Nanobody substitutions against a Spirochaetia anti-sigma factor antagonist

The site on this Spirochaetia anti-sigma factor antagonist posed a problem of mixed chemistry. Acidic side chains lay among nonpolar ones across helices and loops, so a binder had to cover greasy surface without stranding charges away from water. All structures and binding outcomes here were predicted by computation, not measured.

Target: MQIEVRNLERASILNLKGRLDLEHVARLSESVMEALNRSQKYIVLNMIDVTDISSTGIGRILQLSRECESRGAALALSDPSAVVEYVLDLARLKDIFQIYASDQEALEKLQR

Starting nanobody: EVQLVESGGGLVQAGGSLRLSCVASGILSENYKMAWYRQPPGNERDWVATISPYMILYADSVKGRFTVSRDNAKNTLYLQMNSLEPEDTATYYCWDRYTQIWGQGTLVTVSS

Predicted starting complex, target first:
């Protein structure tokens, strides 16, 4: 899995590419924690290029979302791929995450 | 290859309803991701709704009033717009996420 980070004034957009599974969750955690250490208030995980996601991957996103909240920040998902949408639907987790159609929609909603 | 053609726009009084159609020609994936956008006169293009097989998302301004749906047999995307307000006046565009193709737009005018 590759993560491309775009840092804005108060937000970081993390473009996730590839598989989000046991072998790759540590990299996701590191990137989110780096954004939090930069005092970012909004972390957006863009998931259009996520090709697979495991229960370990979902659990890590939940953990990171709680970590963001504990630090006065917010984590959201944007533009989920078909496989991410399917897995979230199957696990009945669509309503637990803040999910947006695009990065722009996520930023607009989180900043308001 | 892929073309999107919107129809169903017109003049309607506030409180009224319209149904927009977007007919897709060419080959689209079964894992479709399509959206409606609108551009009010003199303003930027705004997101309205997104539909895929597993997820439907709406902008807050249209939730409860607009319904997006798809007829796979006709390869047609619909936007049912109820309780229309003058602020809904815009050119409405259909968009395919994967090809990034736009339709030509259909004008909706809501009079007070």
């Amino acid at each position: 899995m590759q993560i491309e980070v775009r840092n804005l004034e108060r937000a970081s957009i993390l473009n996730l590419k590839g598989r989000l599974d046991l072998e790759h969750v540590a990299r996701l955690s590191e990137s989110v924690m780096e954004a939090l250490n930069r005092s970012q208030k909004y972390i957006v995980l863009n998931m259009i290029d996520v090709t697979d996601i495991s229960s370990t991957g979902i659990g890590r996103i939940l953990q990171l979302s709680r970590e963001c909240e504990s630090r006065g920040a917010a984590l959201a998902l944007s533009d989920p791929s078909a496989v991410v949408e399917y897995v979230l639907d199957l696990a009945r987790l669509k309503d637990i995450f803040q999910i947006y159609a695009s990065d722009q929609e996520a930023l607009e909603k989180l900043q308001r | 290859e892929v073309q999107l053609v919107e129809s169903g726009g017109g003049l309607v009084q506030a409180g009224g309803s319209l149904r927009l159609s977007c007919v897709a020609s060419g080959i689209l994936s079964e894992n479709y991701k399509m959206a409606w956008y609108r551009q009010p006169p003199g303003n930027e293009r705004d997101w309205v709704a997104t539909i895929s097989p597993y997820m439907i998302l709406y902008a807050d301004s249209v939730k409860g009033r607009f319904t997006v749906s798809r007829d796979n047999a006709k390869n047609t995307l619909y936007l049912q717009m109820n309780s229309l307000e003058p602020e809904d006046t815009a050119t409405y565009y259909c968009w395919d996420r994967y090809t990034q193709i736009w339709g030509q737009g259909t004008l909706v005018t809501v009079s007070s």

Numbering runs sequentially along each chain. Substituted residues belong to the binder, and the partners they touch belong to the target. Each trial modified the incumbent, the best design up to that point.

Trial 1. p.Asn31Gly + p.Tyr54Arg replaced a CDR1 residue resting on Ala82 and a CDR2 ring that lay against Glu85 and Tyr86, its backbone hydrogen-bonded to Lys94. The predicted effect was strongly negative. No reliable pose emerged, perhaps because two packing contacts were disturbed together.

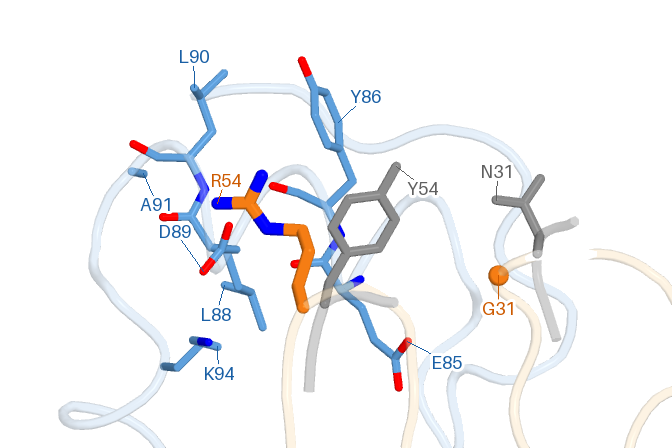
p.Asn31Gly + p.Tyr54Arg overlaid on the earlier pose near target Glu85, Tyr86 and Lys94, with old side chains gray, new ones orange and target residues blue. Each close-up shows one of several predicted models, with close polar atoms joined by dashes; only those that persist from model to model count as bonds in the text.

Trial 2. p.Ser52Trp + p.Tyr54Leu altered the serine hydrogen-bonded to Glu85 and the ring over Glu85 and Tyr86. The variant ranked far lower. Its placement was uncertain; tryptophan may have been too bulky for the serine's niche.

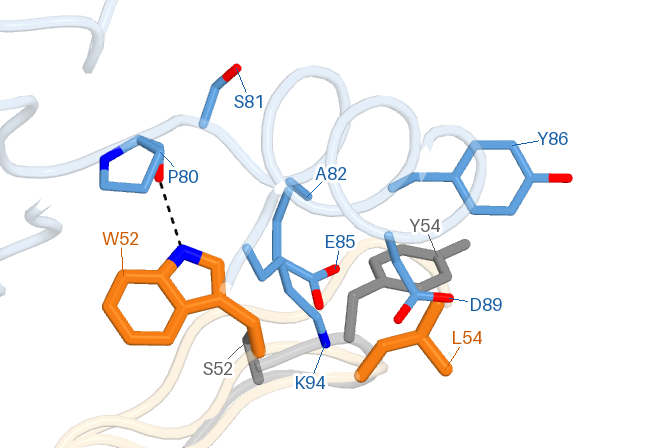
p.Ser52Trp + p.Tyr54Leu beside target Glu85 and Tyr86.

Trial 3. p.Lys33Tyr + p.Tyr54Thr exchanged that ring along with a CDR1 lysine that formed salt bridges to Asp79 and Glu85 and hydrogen-bonded to the Pro80 backbone. A large predicted loss followed, with no dependable pose. Removing a positive charge between two acids was a plausible contributor.

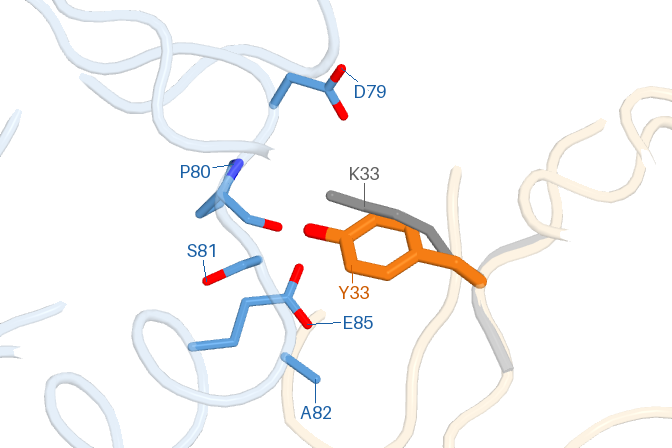
p.Lys33Tyr overlaid on the earlier pose near target Asp79, Pro80 and Glu85.

Trial 4. p.Ser52Glu + p.Tyr98Trp changed a hydrogen-bond partner of Glu85 and a CDR3 tyrosine that grazed Ile48 and Ala82. The result was expected to be a much weaker binder. It could not be placed reliably, possibly because the longer, acidic glutamate crowded and repelled Glu85.

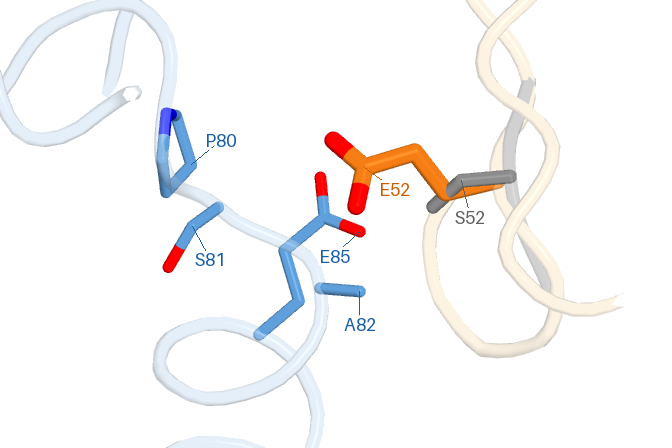
p.Ser52Glu overlaid on the earlier pose near target Ala82 and Glu85.

Trial 5. p.Tyr54Phe + p.Tyr98Val replaced the ring against Glu85 and Tyr86 and the one brushing Ile48 and Ala82. This pair ranked far lower and left the pose unresolved. Keeping an aromatic at 54 was not enough, although the missing hydroxyl could not be separated from the CDR3 change.

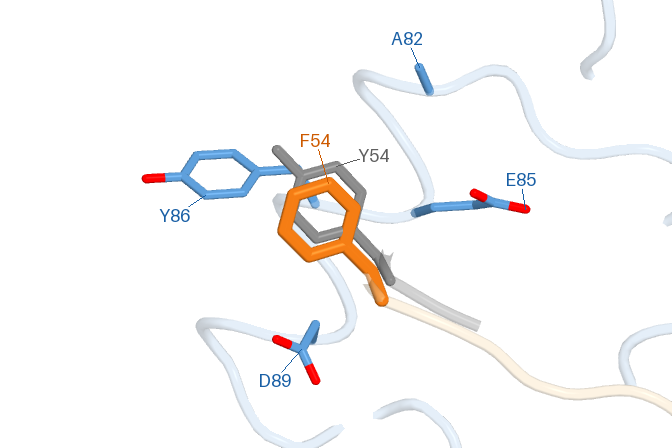
p.Tyr54Phe beside target Glu85 and Tyr86.

Trial 6. p.Met34Leu + p.Leu57Tyr changed a methionine with no consistent target contact and a CDR2 leucine lying on Ala101. The predicted effect was positive, and the variant became the incumbent. Tyr57 spread across Pro80, Ile99, Tyr100 and Ala101 and hydrogen-bonded to Glu85, while Leu34 made no lasting contact. A ring with a polar tip probably suited this nonpolar patch edged by an acid, though neither substitution was tested alone. Elsewhere, binder Asp60 gained a salt bridge to Arg112, binder Lys63 approached the like-charged Lys109, and binder Tyr54 lost its backbone bond to Lys94.

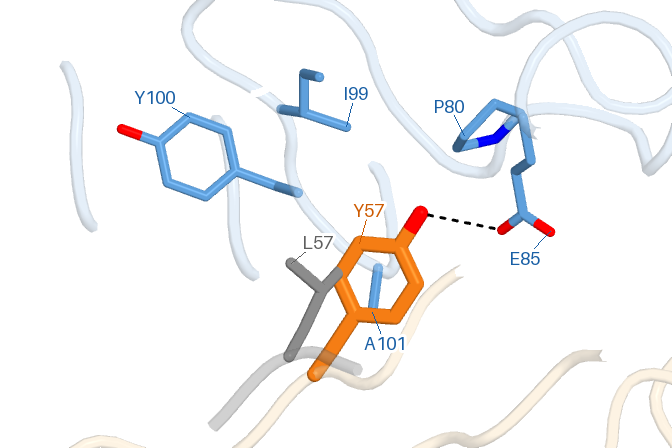
p.Leu57Tyr among target Pro80, Glu85, Ile99, Tyr100 and Ala101.

Trial 7. p.Leu28Ile + p.Tyr57Arg altered a CDR1 residue without a regular partner and the tyrosine spanning Pro80, Glu85 and Ile99 through Ala101. The predicted loss was large, and no credible pose remained. Arginine presumably matched the nonpolar patch poorly despite the nearby acid.

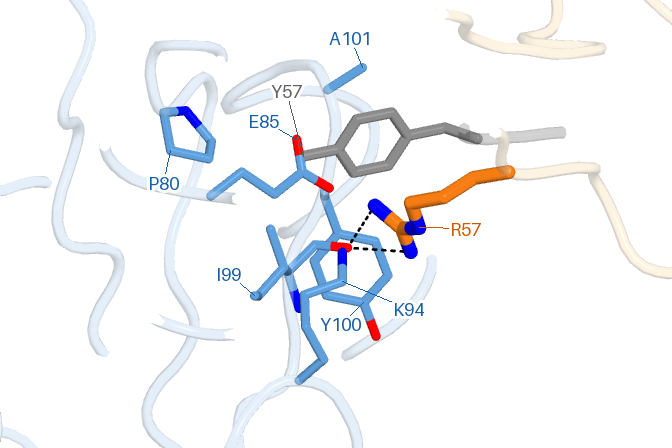
p.Tyr57Arg near target Pro80, Glu85, Ile99 and Tyr100.

Trial 8. p.Tyr54Asn + p.Arg97Val replaced the ring on Glu85 and Tyr86 and a CDR3 arginine that touched Ile48 and paired with Asp79. The design ranked far below the incumbent. Its pose was doubtful, and valine could not have kept the salt bridge.

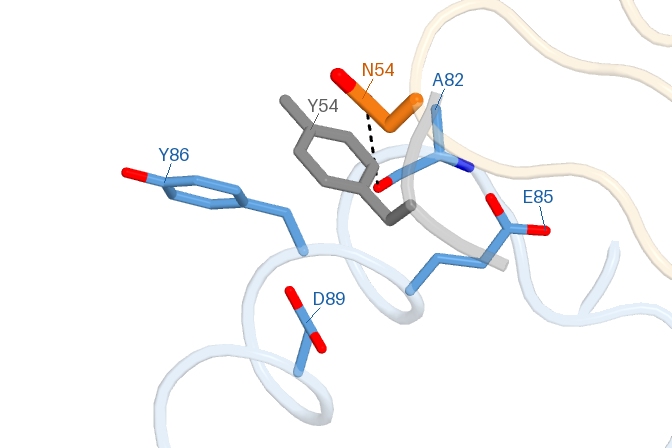
p.Tyr54Asn beside target Glu85 and Tyr86.

Trial 9. p.Lys33Ala + p.Tyr57Arg changed the lysine linking Asp79, Pro80 and Glu85 and the tyrosine covering Ile99 through Ala101. A much weaker binder was expected, with no settled pose. Positive charge at 57 apparently could not stand in for the original pair.

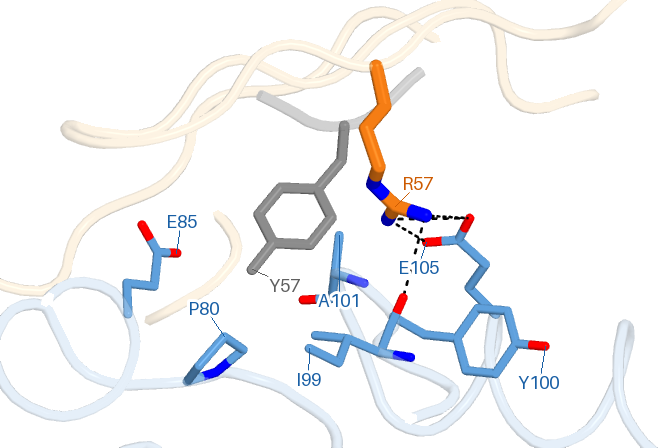
p.Tyr57Arg near target Glu85, Ile99, Tyr100 and Ala101.

Trial 10. p.Tyr54Ser + p.Tyr98Gln replaced rings that sat against Glu85 and Tyr86, and against Ile48, respectively. The predicted effect was strongly negative. Ser54 touched Glu85 and Asp89 but not Tyr86, Gln98 found no stable partner, and binder Tyr57 left Pro80. Reduced nonpolar contact was the likely cost.

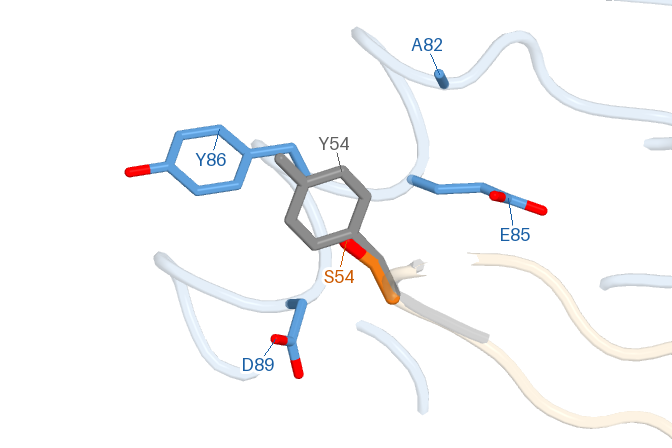
p.Tyr54Ser beside target Glu85, Tyr86 and Asp89.

Trial 11. p.Asn31Phe + p.Tyr98Leu exchanged the residues resting on Ala82 and Ile48. This variant ranked lower. Phe31 still touched only Ala82, while Leu98 lost Ile48. The binder's Tyr57 also left Pro80 and its Asp60 released Arg112, suggesting that the new ring did not repay the lost contacts.

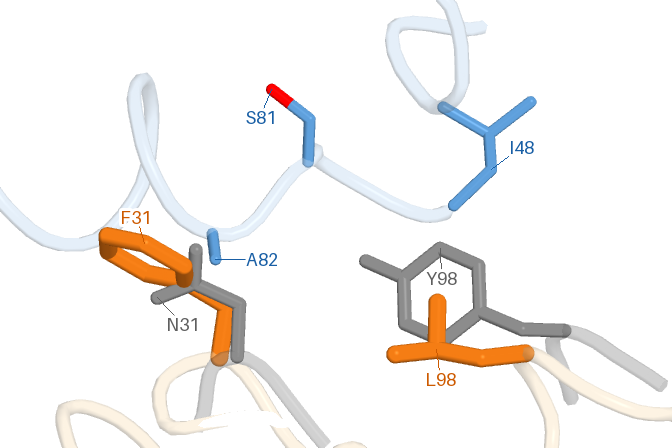
p.Asn31Phe + p.Tyr98Leu near target Ile48 and Ala82.

Trial 12. p.Lys33Phe + p.Tyr54Lys altered the lysine bridging Asp79 and Glu85 and the ring on Glu85 and Tyr86. The outcome was a large predicted loss without a trustworthy pose. Swapping the positions of charge and ring probably served neither site.

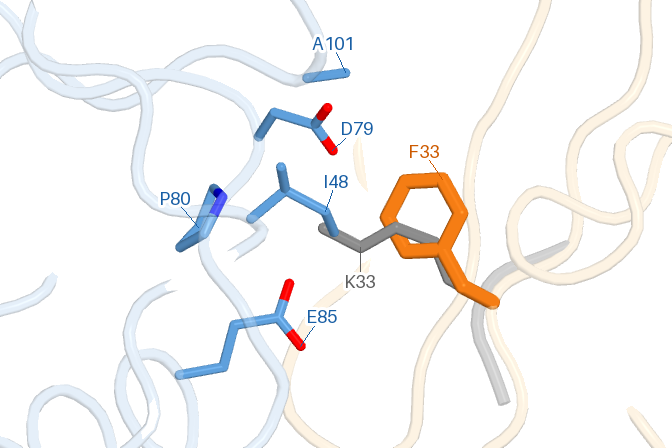
p.Lys33Phe overlaid on the earlier pose near target Asp79, Pro80 and Glu85.

Trial 13. p.Pro53Val + p.Met55Phe changed a CDR2 proline with no sustained contact and a methionine lying against Glu85, Lys94 and Ile99. A predicted gain made this the incumbent, with the trial 6 substitutions retained. Phe55 kept those three partners and added Pro80, while Val53 just brushed Glu85. The ring may have filled the space better, though removing proline could also have relaxed the loop. Three packing contacts disappeared: binder Asn31 with Ala82, binder Tyr57 with Pro80, and binder Arg97 with Ile48.

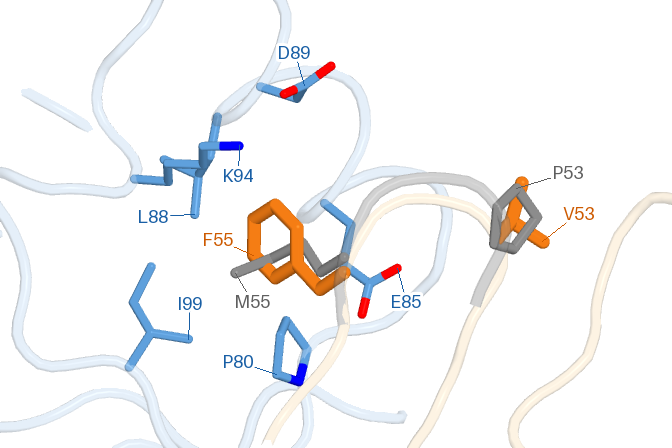
p.Pro53Val + p.Met55Phe among target Pro80, Glu85, Lys94 and Ile99.

Trial 14. p.Phe55Arg + p.Tyr57Arg replaced the two rings that together covered Pro80, Glu85, Lys94 and Ile99 through Ala101. The variant ranked far lower and had no convincing placement. Two positive charges were probably hard to bury on this largely nonpolar surface.

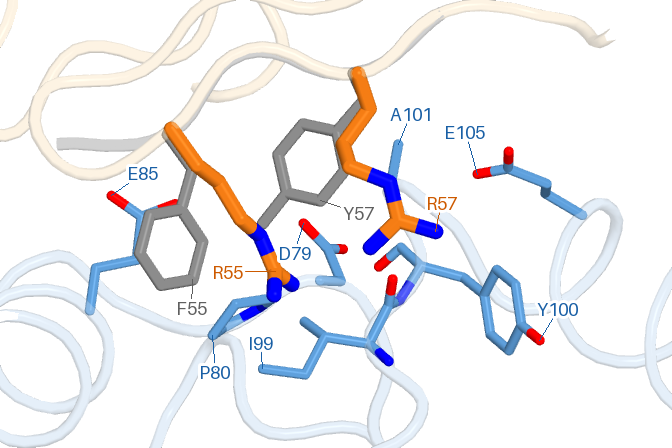
p.Phe55Arg + p.Tyr57Arg overlaid on the earlier pose near target Pro80, Glu85 and Ile99.

Trial 15. p.Tyr54Lys + p.Tyr57Asp changed two tyrosines hydrogen-bonded to Glu85, the first now through its backbone; they also lay on Tyr86 and Ile99 through Ala101, respectively. The predicted effect was sharply negative, and the pose was indeterminate. Both rings were gone, and aspartate may also have repelled Glu85.

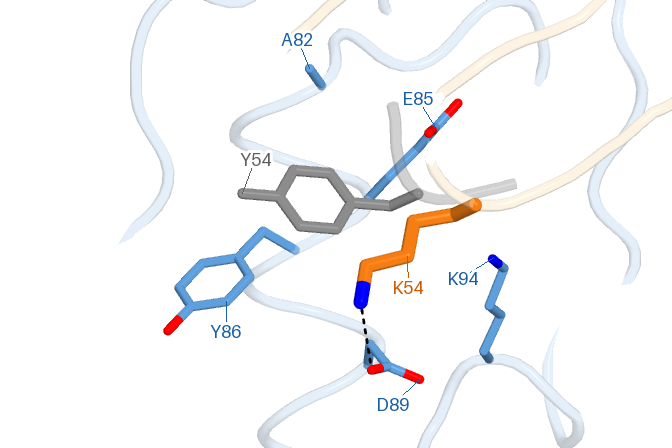
p.Tyr54Lys beside target Glu85, Tyr86 and Asp89.

Trial 16. p.Lys33Ile + p.Tyr57Trp replaced the lysine now holding Asp79 and the Pro80 backbone, and the tyrosine joining Glu85 to Ile99 through Ala101. This was expected to be a far weaker binder. No firm pose was found, and the missing lysine prevented a separate verdict on tryptophan.

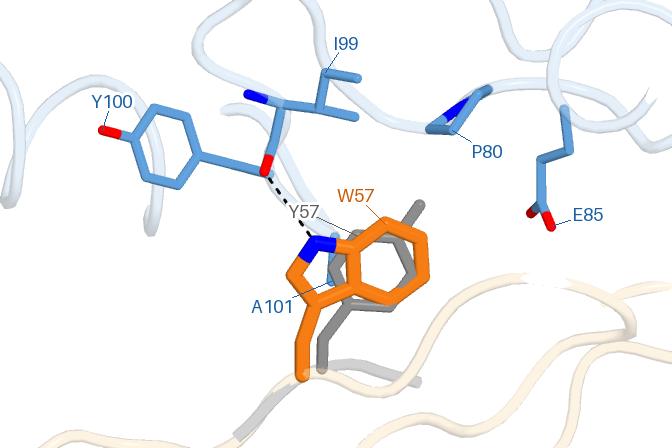
p.Tyr57Trp near target Glu85, Ile99, Tyr100 and Ala101.

Trial 17. p.Lys33Met + p.Val53Asn altered the partner of Asp79 and Pro80 and the valine skimming Glu85. A large predicted loss resulted, again without a reliable pose. Methionine approximated lysine's length but not its charge, a likely contributor.

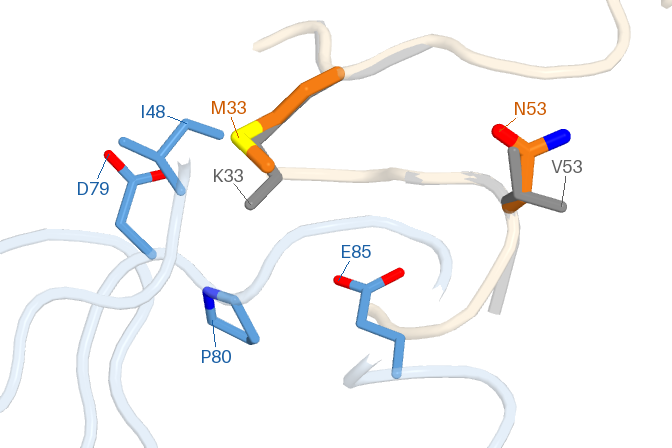
p.Lys33Met + p.Val53Asn overlaid on the earlier pose near target Asp79, Pro80 and Glu85.

The best design was that of trial 13, carrying p.Met34Leu + p.Pro53Val + p.Met55Phe + p.Leu57Tyr. It ranked far higher than the start, with a confidently modelled interface.

Final nanobody: EVQLVESGGGLVQAGGSLRLSCVASGILSENYKLAWYRQPPGNERDWVATISVYFIYYADSVKGRFTVSRDNAKNTLYLQMNSLEPEDTATYYCWDRYTQIWGQGTLVTVSS

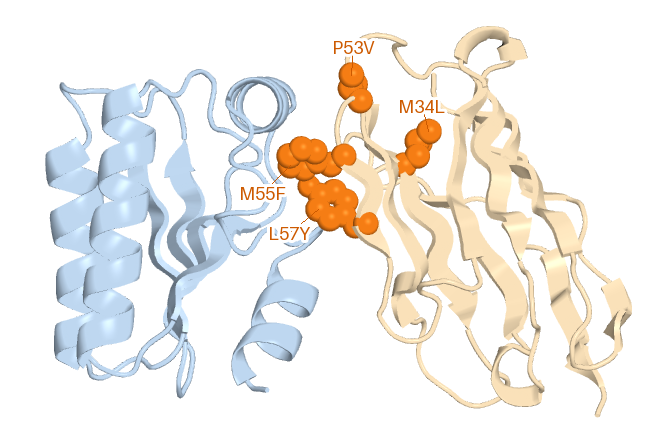
The final complex, with the target pale blue, the binder pale orange and side chains differing from the start as orange spheres.

The predictions favored an aromatic CDR2 supported by positive charge near target Asp79. In the binder, Phe55 covered Pro80, Lys94 and Ile99, Tyr57 covered Ile99 through Ala101, and Tyr54 lay on Tyr86. Target Glu85 took hydrogen bonds from the binder's small Ser52, its Tyr57 and its Tyr54 backbone. Binder Lys33 and Arg97 paired with Asp79. At the edges, binder Tyr98 met Ile48, while framework Trp47 lay on Ala101 and Glu105 and framework Asp60 paired with Lys109.

The predictions disfavored uncharged residues at binder position 33, larger side chains at 52, charges at 55 or 57, and any tested replacement of Tyr54 or Tyr98. Because substitutions always came in pairs, these preferences remained inferences about individual positions.